Interviewer: The target is a type II toxin-antitoxin system RelE/ParE family toxin from Cyanophyceae.

Target sequence: MAKAKRQHTFPCGHRGRGQICHRCQQEALAKQAAQHQAADRQQQRQTWQAKFDLDPIDLRGLPRHVVEKARSILQDLQQGEHFKTLKGKRMIFDRTVIRIPVGHRYRLLCREHNGQLLPWRVISHEEYNAYASNKRPVG

Starting binder: SALERFKAELARLRREYVESFSSEITREMIRLVRENASLFSREDARALESLIRRLHEENSMSVYMAAFSILRSMAQ

Folding the sequences together gives this model.
Amino acid sequence: MAKAKRQHTFPCGHRGRGQICHRCQQEALAKQAAQHQAADRQQQRQTWQAKFDLDPIDLRGLPRHVVEKARSILQDLQQGEHFKTLKGKRMIFDRTVIRIPVGHRYRLLCREHNGQLLPWRVISHEEYNAYASNKRPVG
Amino acid sequence: SALERFKAELARLRREYVESFSSEITREMIRLVRENASLFSREDARALESLIRRLHEENSMSVYMAAFSILRSMAQ
């Protein structure tokens, strides 16, 4: 076995001891780890984006916690939970619309037709207040 | 892509359906599925058309969810 006690220059141009360039080895391992992390993040992003295609309404553009809460409410409605159990209420000025709170800042609107409830959209508290104001009899 | 355009158009028609509950919208959804039949197996396309037709008749959360669950495999 050849002894490499002295410093020498490896084919890559780095100086060091032994039979392999320790610096190149560390750089390769760091590059590989970074590539794996980037691939993992891309996979997670693709998985999250694909879930929106499975939603009964469009939830894109909402904060993650709102999306997760909305999905839970939609599942409960699908399983037969009454909207009142979910703290939902009929709109005073449009009796065909039921609003269900989604956290503090959003509402899930559902439309009722022939005794059946279908999800319609998720809107912000600000959008809901504007909608409700336009329906009131006095400005 | 053709799949993304189909999904976007179906989502628009779904929203319009909930705004009016019109059978004209469900007929348009069925037309859209037929025009894009190459995106589905023959059985899946037929099942989706049948469920969309039932949506107006039953207008139930279960039928609504079943009609759109077929997209799950395409999103994977």
């Amino acid at each position: 076995m050849a002894k490499a006690k002295r410093q020498h220059t490896f084919p890559c141009g780095h100086r060091g001891r032994g039979q392999i360039c320790h610096r190149c080895q560390q750089e390769a391992l760091a590059k590989q780890a970074a590539q794996h992390q980037a691939a993992d993040r891309q996979q997670q992003r693709q998985t999250w984006q694909a879930k929106f295609d499975l939603d009964p309404i469009d939830l894109r553009g909402l904060p993650r916690h709102v999306v997760e809460k909305a999905r839970s409410i939609l599942q409960d409605l699908q399983q037969g939970e009454h909207f009142k159990t979910l703290k939902g209420k009929r709109m005073i000025f449009d009796r065909t619309v039921i609003r269900i709170p989604v956290g503090h800042r959003y509402r899930l609107l559902c439309r009722e037709h022939n005794g059946q409830l279908l999800p319609w959209r998720v809107i912000s508290h600000e959008e809901y207040n504007a909608y409700a104001s336009n329906k009131r009899p006095v400005g | 892509s053709a799949l993304e355009r189909f999904k976007a158009e179906l989502a628009r028609l779904r929203r319009e359906y909930v705004e009016s509950f019109s059978s004209e919208i469900t007929r348009e959804m069925i037309r859209l599925v037929r025009e894009n039949a190459s995106l589905f197996s023959r059985e899946d396309a037929r099942a989706l058309e049948s469920l969309i037709r039932r949506l107006h008749e039953e207008n139930s959360m279960s039928v609504y969810m079943a009609a759109f669950s077929i997209l799950r495999s395409m999103a994977q």

All structures and binding effects here are predicted, not measured.

What happens in the first trial, with binder substitutions p.Glu19Asn and p.Phe21Glu?

Designer: They are predicted to diminish binding greatly, so the starting design remains the reference, the best so far. In it, binder Phe21 rests against target Arg111 and His113, and binder Glu19 against target Trp120. The variant cannot be placed reliably, but losing the aromatic ring is a plausible cost.

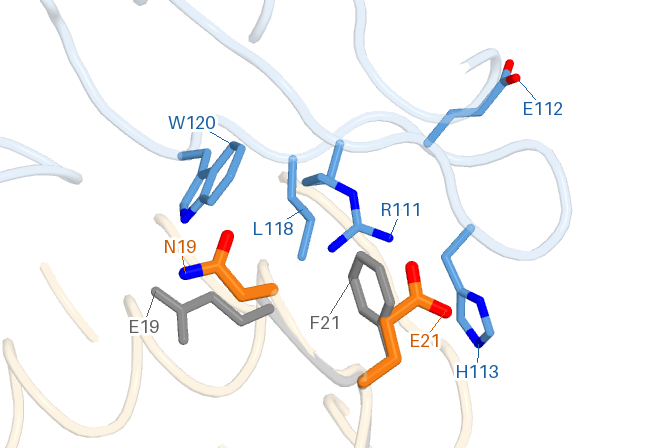
Substitutions p.Glu19Asn and p.Phe21Glu are overlaid on the reference pose near target Arg111, His113 and Trp120, with old side chains gray, new ones orange and target residues blue. Each close-up shows one of several predicted models, with close polar atoms joined by dashes; the text goes by what most predictions agree on, which may be fewer bonds.

Interviewer: What about p.Arg14Asp with p.Tyr64Asn?

Designer: Predicted affinity is far lower. Both original residues lie against target Pro56 and hydrogen-bond to its backbone, and the tyrosine also reaches target Leu118 and Pro119. No dependable pose emerges; the shorter replacements may leave that nonpolar surface uncovered.

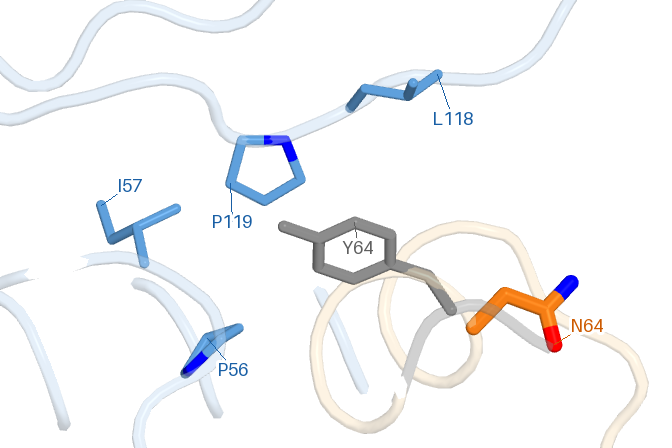
Substitution p.Tyr64Asn is shown with target Pro56, Leu118 and Pro119.

Interviewer: And p.Ser60His with p.Met65Tyr?

Designer: The pair is predicted to be harmful. Binder His60 leans on target Gln116, which serine only grazes, while binder Tyr65 meets target Pro56 and Gln78 just as methionine does. These contacts don't explain the decline.

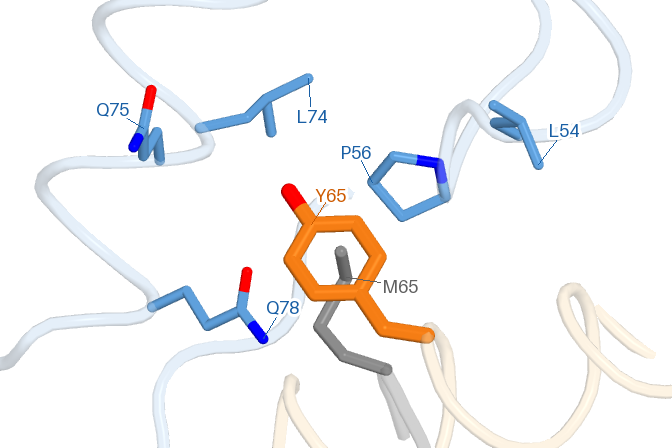
Substitution p.Met65Tyr is shown with target Pro56, Leu74 and Gln78.

Interviewer: How do p.Phe21Trp and p.Ala75Leu fare?

Designer: They are predicted to destabilize the complex severely, leaving its arrangement uncertain. Both enlarge binder loop residues, one beside target Arg111 and His113, the other beside target Asp53. Either site may lack room for the extra bulk.

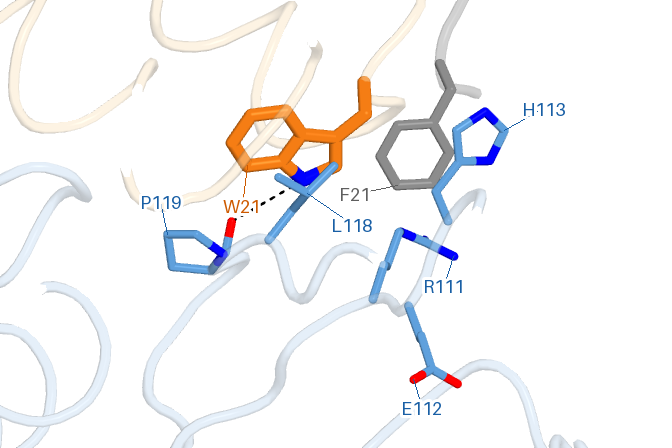
Substitution p.Phe21Trp appears beside target Arg111 and His113.

Interviewer: What do p.Phe21Tyr and p.Glu58Leu do?

Designer: Predicted affinity is much lower, with no trustworthy pose. In the reference, binder Glu58 only brushes target Gln116. That casts suspicion on the hydroxyl added to the ring facing target Arg111 and His113, though the trial doesn't separate the substitutions.

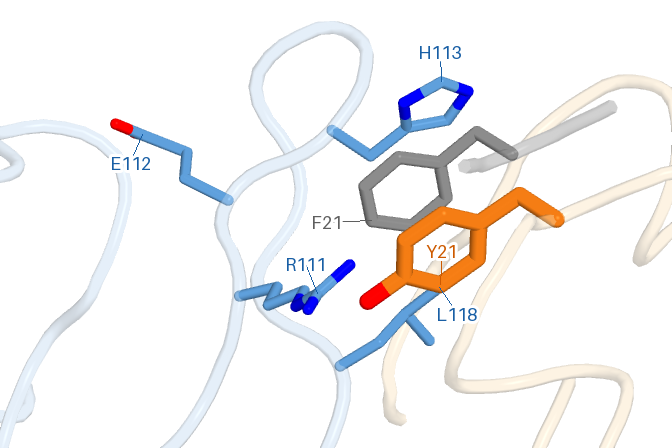
Substitution p.Phe21Tyr appears with target Arg111, Glu112 and His113.

Interviewer: What follows from p.Val18Phe, p.Phe21Thr and p.Ser60Thr?

Designer: Together they are predicted to be very harmful. Binder Val18, in the first helix, nestles among target Arg111, Leu118 and Trp120. Phenylalanine could crowd that spot while threonine at binder position 21 gives up ring contact, but there is no reliable pose to confirm either idea.

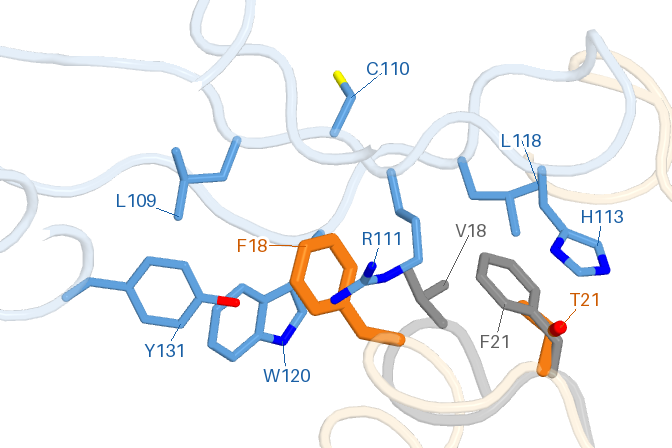
Substitutions p.Val18Phe and p.Phe21Thr are drawn with target Arg111, His113, Leu118 and Trp120.

Interviewer: And the trial of p.Lys7Leu, p.Asn59Gly and p.Met61Ala?

Designer: It is predicted to diminish binding. Binder Leu7 still touches target Asp53 but cannot form lysine's salt bridge, and binder Gly59 loses the hydrogen bond to the target His113 backbone. Binder Ala61 gives up methionine's contacts with target Leu77, Gln78 and Pro119, instead touching target Leu118 and making a backbone hydrogen bond to target Gln116. The new contacts apparently don't compensate.

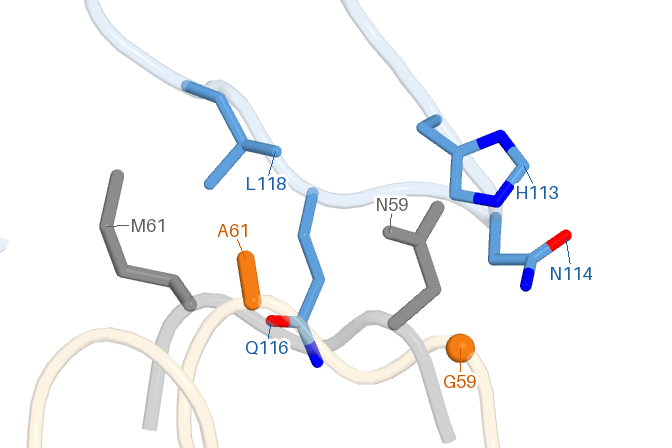
Substitutions p.Met61Ala and p.Asn59Gly appear near target His113, Gln116 and Leu118, with the old binder overlaid on the new pose.

Interviewer: What about p.Lys7Trp with p.Met61Val?

Designer: Predicted affinity is far lower, and the binder's placement is unclear. The salt bridge to target Asp53 is again impossible, and short, branched valine probably cannot match methionine's reach toward target Leu77 and Pro119.

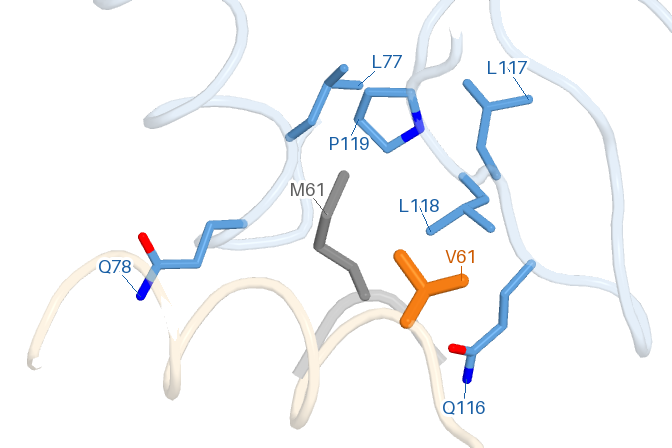
Substitution p.Met61Val is shown with target Leu77, Gln78 and Pro119.

Interviewer: How do p.Arg14Tyr, p.Glu19Ser and p.Asn59Gly fare?

Designer: They are predicted to boost binding, and all three enter the reference. Binder Tyr14 lies against target Pro119 and hydrogen-bonds to its backbone, whereas arginine engages target Pro56. Binder Ser19 keeps the backbone hydrogen bond to target Arg111 and the contact with target Trp120. Binder Gly59 largely lets go, but nearby Leu55 and Ser60 settle against target Leu118 and Gln116, respectively. The gain may reflect this rearrangement, and no single substitution can be credited.

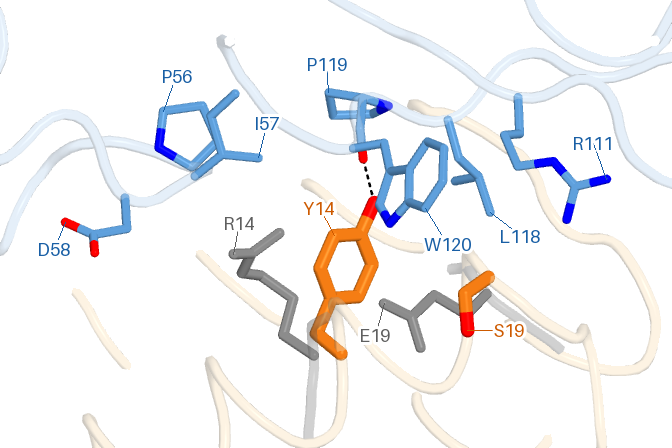
Substitutions p.Arg14Tyr and p.Glu19Ser are drawn with target Pro56, Arg111, Pro119 and Trp120.

Interviewer: What do p.Ala8Arg and p.Phe68Met do?

Designer: They are predicted to be helpful, and both are carried forward. Binder position 8 has no persistent target contact before or after. Binder Phe68 covers target Leu54, Asp55 and Pro56, whereas methionine only skims target Asp53 and Asp55. Binder Val18 gains contact with target Leu118, but the substituted sites offer no clear explanation.

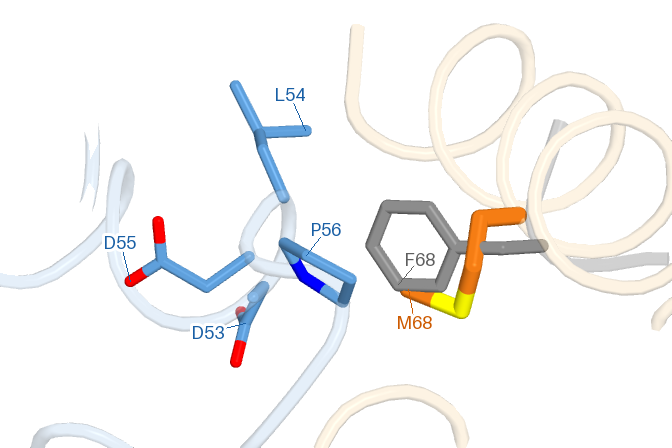
Substitution p.Phe68Met appears beside target Asp53, Leu54, Asp55 and Pro56.

Interviewer: And p.Phe21Gly with p.Ser60Gly?

Designer: They are predicted to destabilize the complex greatly, and no convincing pose remains. Glycines remove the side chains at sites facing target Arg111, His113 and Gln116, and may also make the binder's loops too flexible.

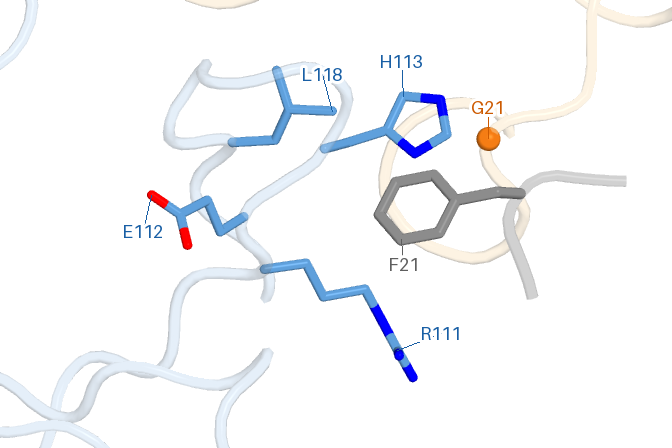
Substitution p.Phe21Gly is shown with target Arg111 and His113.

Interviewer: What happens with p.Ser60Trp and p.Met65Phe?

Designer: Predicted affinity is much lower. Binder Ser60 sits against target Gln116, but the far larger tryptophan hardly engages it. Binder Phe65 retains methionine's contacts with target Pro56 and Gln78, so a poor fit in the loop seems the likelier cause.

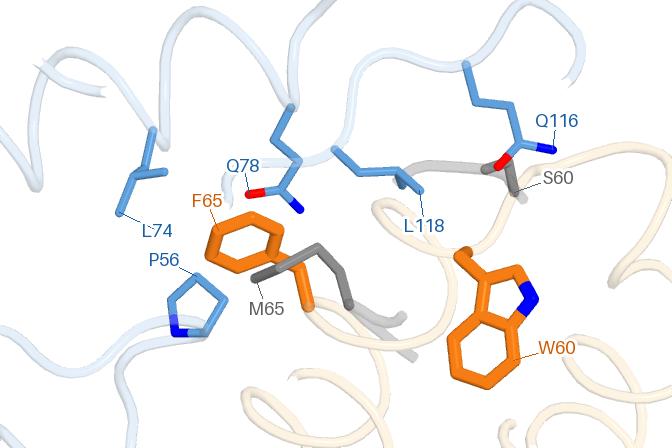
Substitutions p.Met65Phe and p.Ser60Trp are drawn with target Pro56, Gln78, Gln116 and Leu118.

Interviewer: And when p.Met65Phe comes with p.Tyr14Leu?

Designer: That pair is predicted to boost binding greatly, giving a new reference. Binder Phe65, in the fourth helix, now reaches target Leu74 and Leu77 as well as Pro56 and Gln78, a largely nonpolar patch that should suit its ring. Binder Leu14 has no lasting target contact, giving up tyrosine's hydrogen bond to target Pro119. Meanwhile, binder Lys7 and Ala11 gain contact with target Leu54, and binder Arg8 with target Asp53. Both the ring and a resettled first helix may contribute.

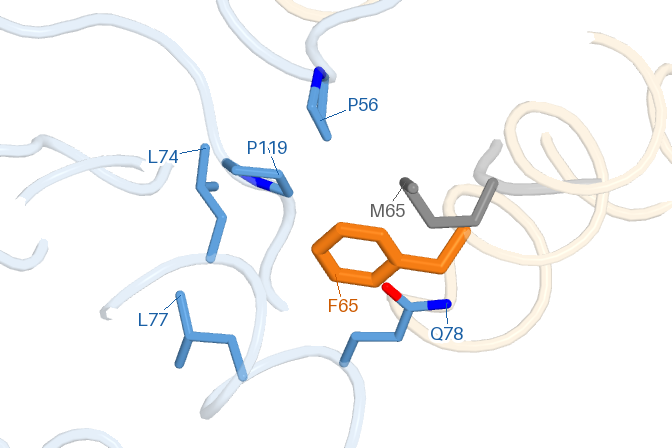
Substitution p.Met65Phe appears among target Pro56, Leu74, Leu77 and Gln78.

Interviewer: What about p.Phe21Tyr with p.Tyr64Glu?

Designer: They are predicted to be very harmful, with no credible pose. Binder Tyr64 spans target Pro56, Leu118 and Pro119, where a glutamate's charge would probably be costly to bury. The extra hydroxyl at binder position 21 is again a suspect.

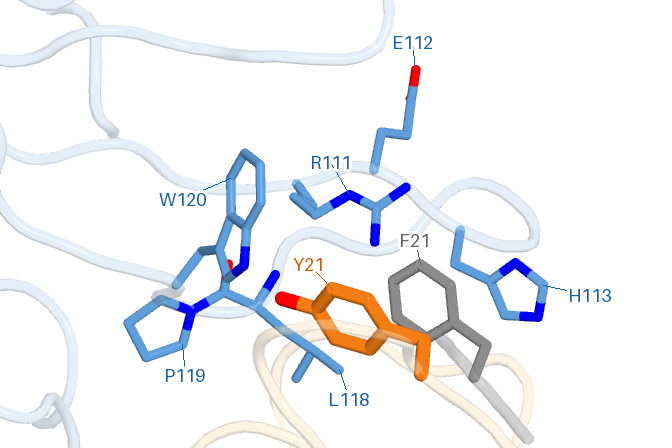
Substitution p.Phe21Tyr is overlaid on the reference pose near target Arg111 and His113.

Interviewer: How do p.Ser19Asp and p.Met61Glu fare?

Designer: They are predicted to diminish binding sharply. In the reference, binder Ser19 hydrogen-bonds to target Arg111 and Trp120, and binder Met61 lies among target Leu77, Leu117, Leu118 and Pro119. The variant's pose is unresolved, but a carboxylate seems ill suited to methionine's oily surroundings.

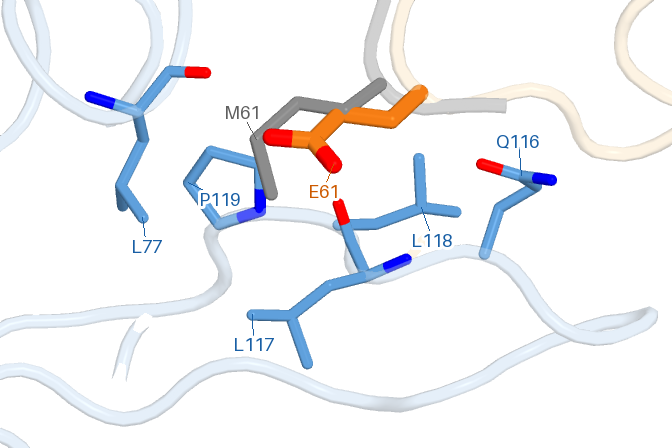
Substitution p.Met61Glu is shown with target Leu77, Leu117, Leu118 and Pro119.

Interviewer: What do p.Phe65Tyr and p.Met68Val do?

Designer: Predicted affinity is far lower. Binder Tyr65 hydrogen-bonds to the target Leu74 backbone but loses phenylalanine's packing against target Leu74 and Leu77. Binder Val68 still touches target Pro56, while binder Lys7, Arg8 and Ala11 lose their contacts with target Asp53 and Leu54. Accommodating the hydroxyl may shift the binder, though valine could share the blame.

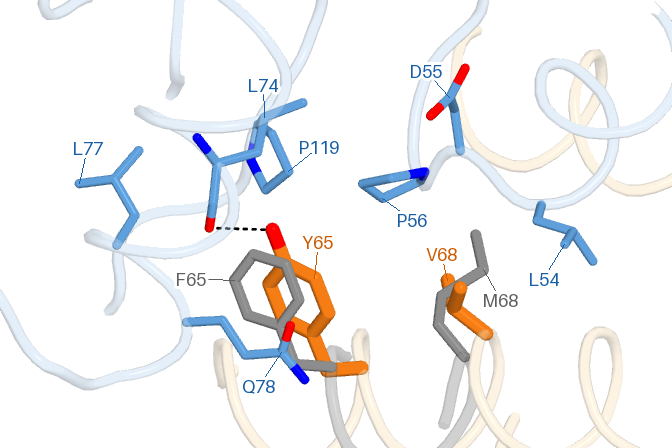
Substitutions p.Phe65Tyr and p.Met68Val are drawn with target Pro56, Leu74, Leu77 and Gln78.

Interviewer: And p.Phe21Asp with p.Phe65Ile?

Designer: They are predicted to destabilize the complex severely, and the binder cannot be positioned with confidence. It loses the ring beside target Arg111 and His113 and the ring beside target Leu74 and Leu77. Isoleucine is nonpolar but may be too short for the latter site.

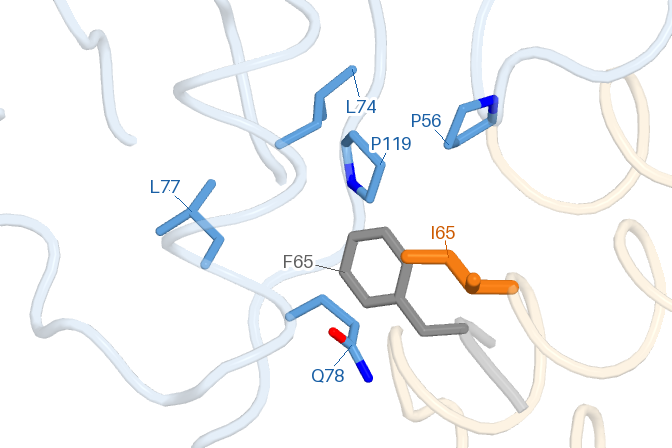
Substitution p.Phe65Ile appears with target Pro56, Leu74 and Leu77.

Interviewer: What about p.Glu58His with p.Phe65Ser?

Designer: They are predicted to be very harmful, again without a dependable pose. Binder Glu58 only grazes target Asn114 and Gln116, so the likelier cost is small, polar serine leaving the patch around target Leu74 and Leu77 unfilled.

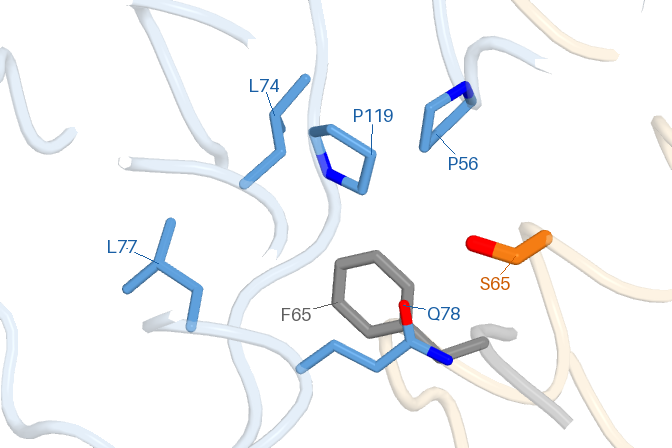
Substitution p.Phe65Ser is shown with target Leu74, Leu77 and Gln78.

Interviewer: Which design is best overall?

Designer: The reference from the p.Tyr14Leu and p.Met65Phe trial, which has a confidently modelled interface and far higher predicted affinity than the starting binder. Relative to the start, it carries p.Ala8Arg, p.Arg14Leu, p.Glu19Ser, p.Asn59Gly, p.Met65Phe and p.Phe68Met.

Final binder: SALERFKRELARLLREYVSSFSSEITREMIRLVRENASLFSREDARALESLIRRLHEEGSMSVYFAAMSILRSMAQ

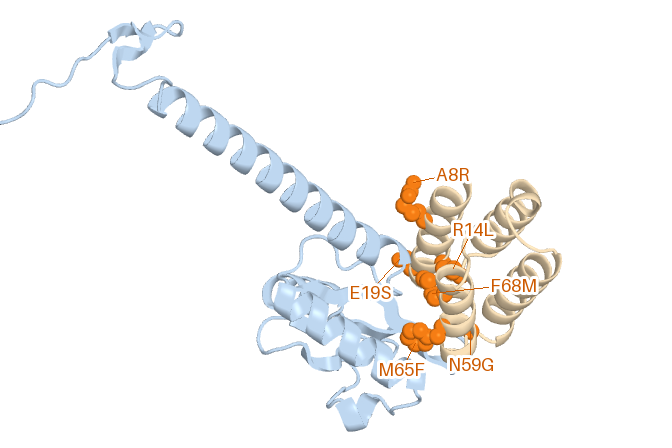
The whole final complex is shown with the target pale blue, the binder pale orange and side chains that differ from the start as orange spheres.

Interviewer: What does this target want from a binder?

Designer: The predictions favor nonpolar and aromatic side chains along the binder's fourth helix. Binder Met61 offers a long, flexible chain to target Leu77 and Leu117 through Pro119. Binder Tyr64 combines ring packing with a hydrogen bond to the target Pro56 backbone, and binder Phe65 presents a ring without a hydroxyl to target Leu74 and Leu77.

Against the target strands bearing Arg111, His113 and Trp120, they favor the binder's compact Val18 and Ser19, whose backbones hydrogen-bond to target Arg111, and its Phe21. Polar anchors complete the interface: binder Arg15 and Arg72 hydrogen-bond to the target backbone from Asp53 to Asp55, and binder Ser69 to target Gln78. Binder position 14 need not touch the target.

The predictions disfavor replacing binder Phe21, even with another aromatic, or changing binder Ser60. They also disfavor short or acidic residues at binder positions 61 and 64, and tyrosine, isoleucine or serine at 65. Because every trial combines substitutions, each of these preferences is an inference from recurring patterns.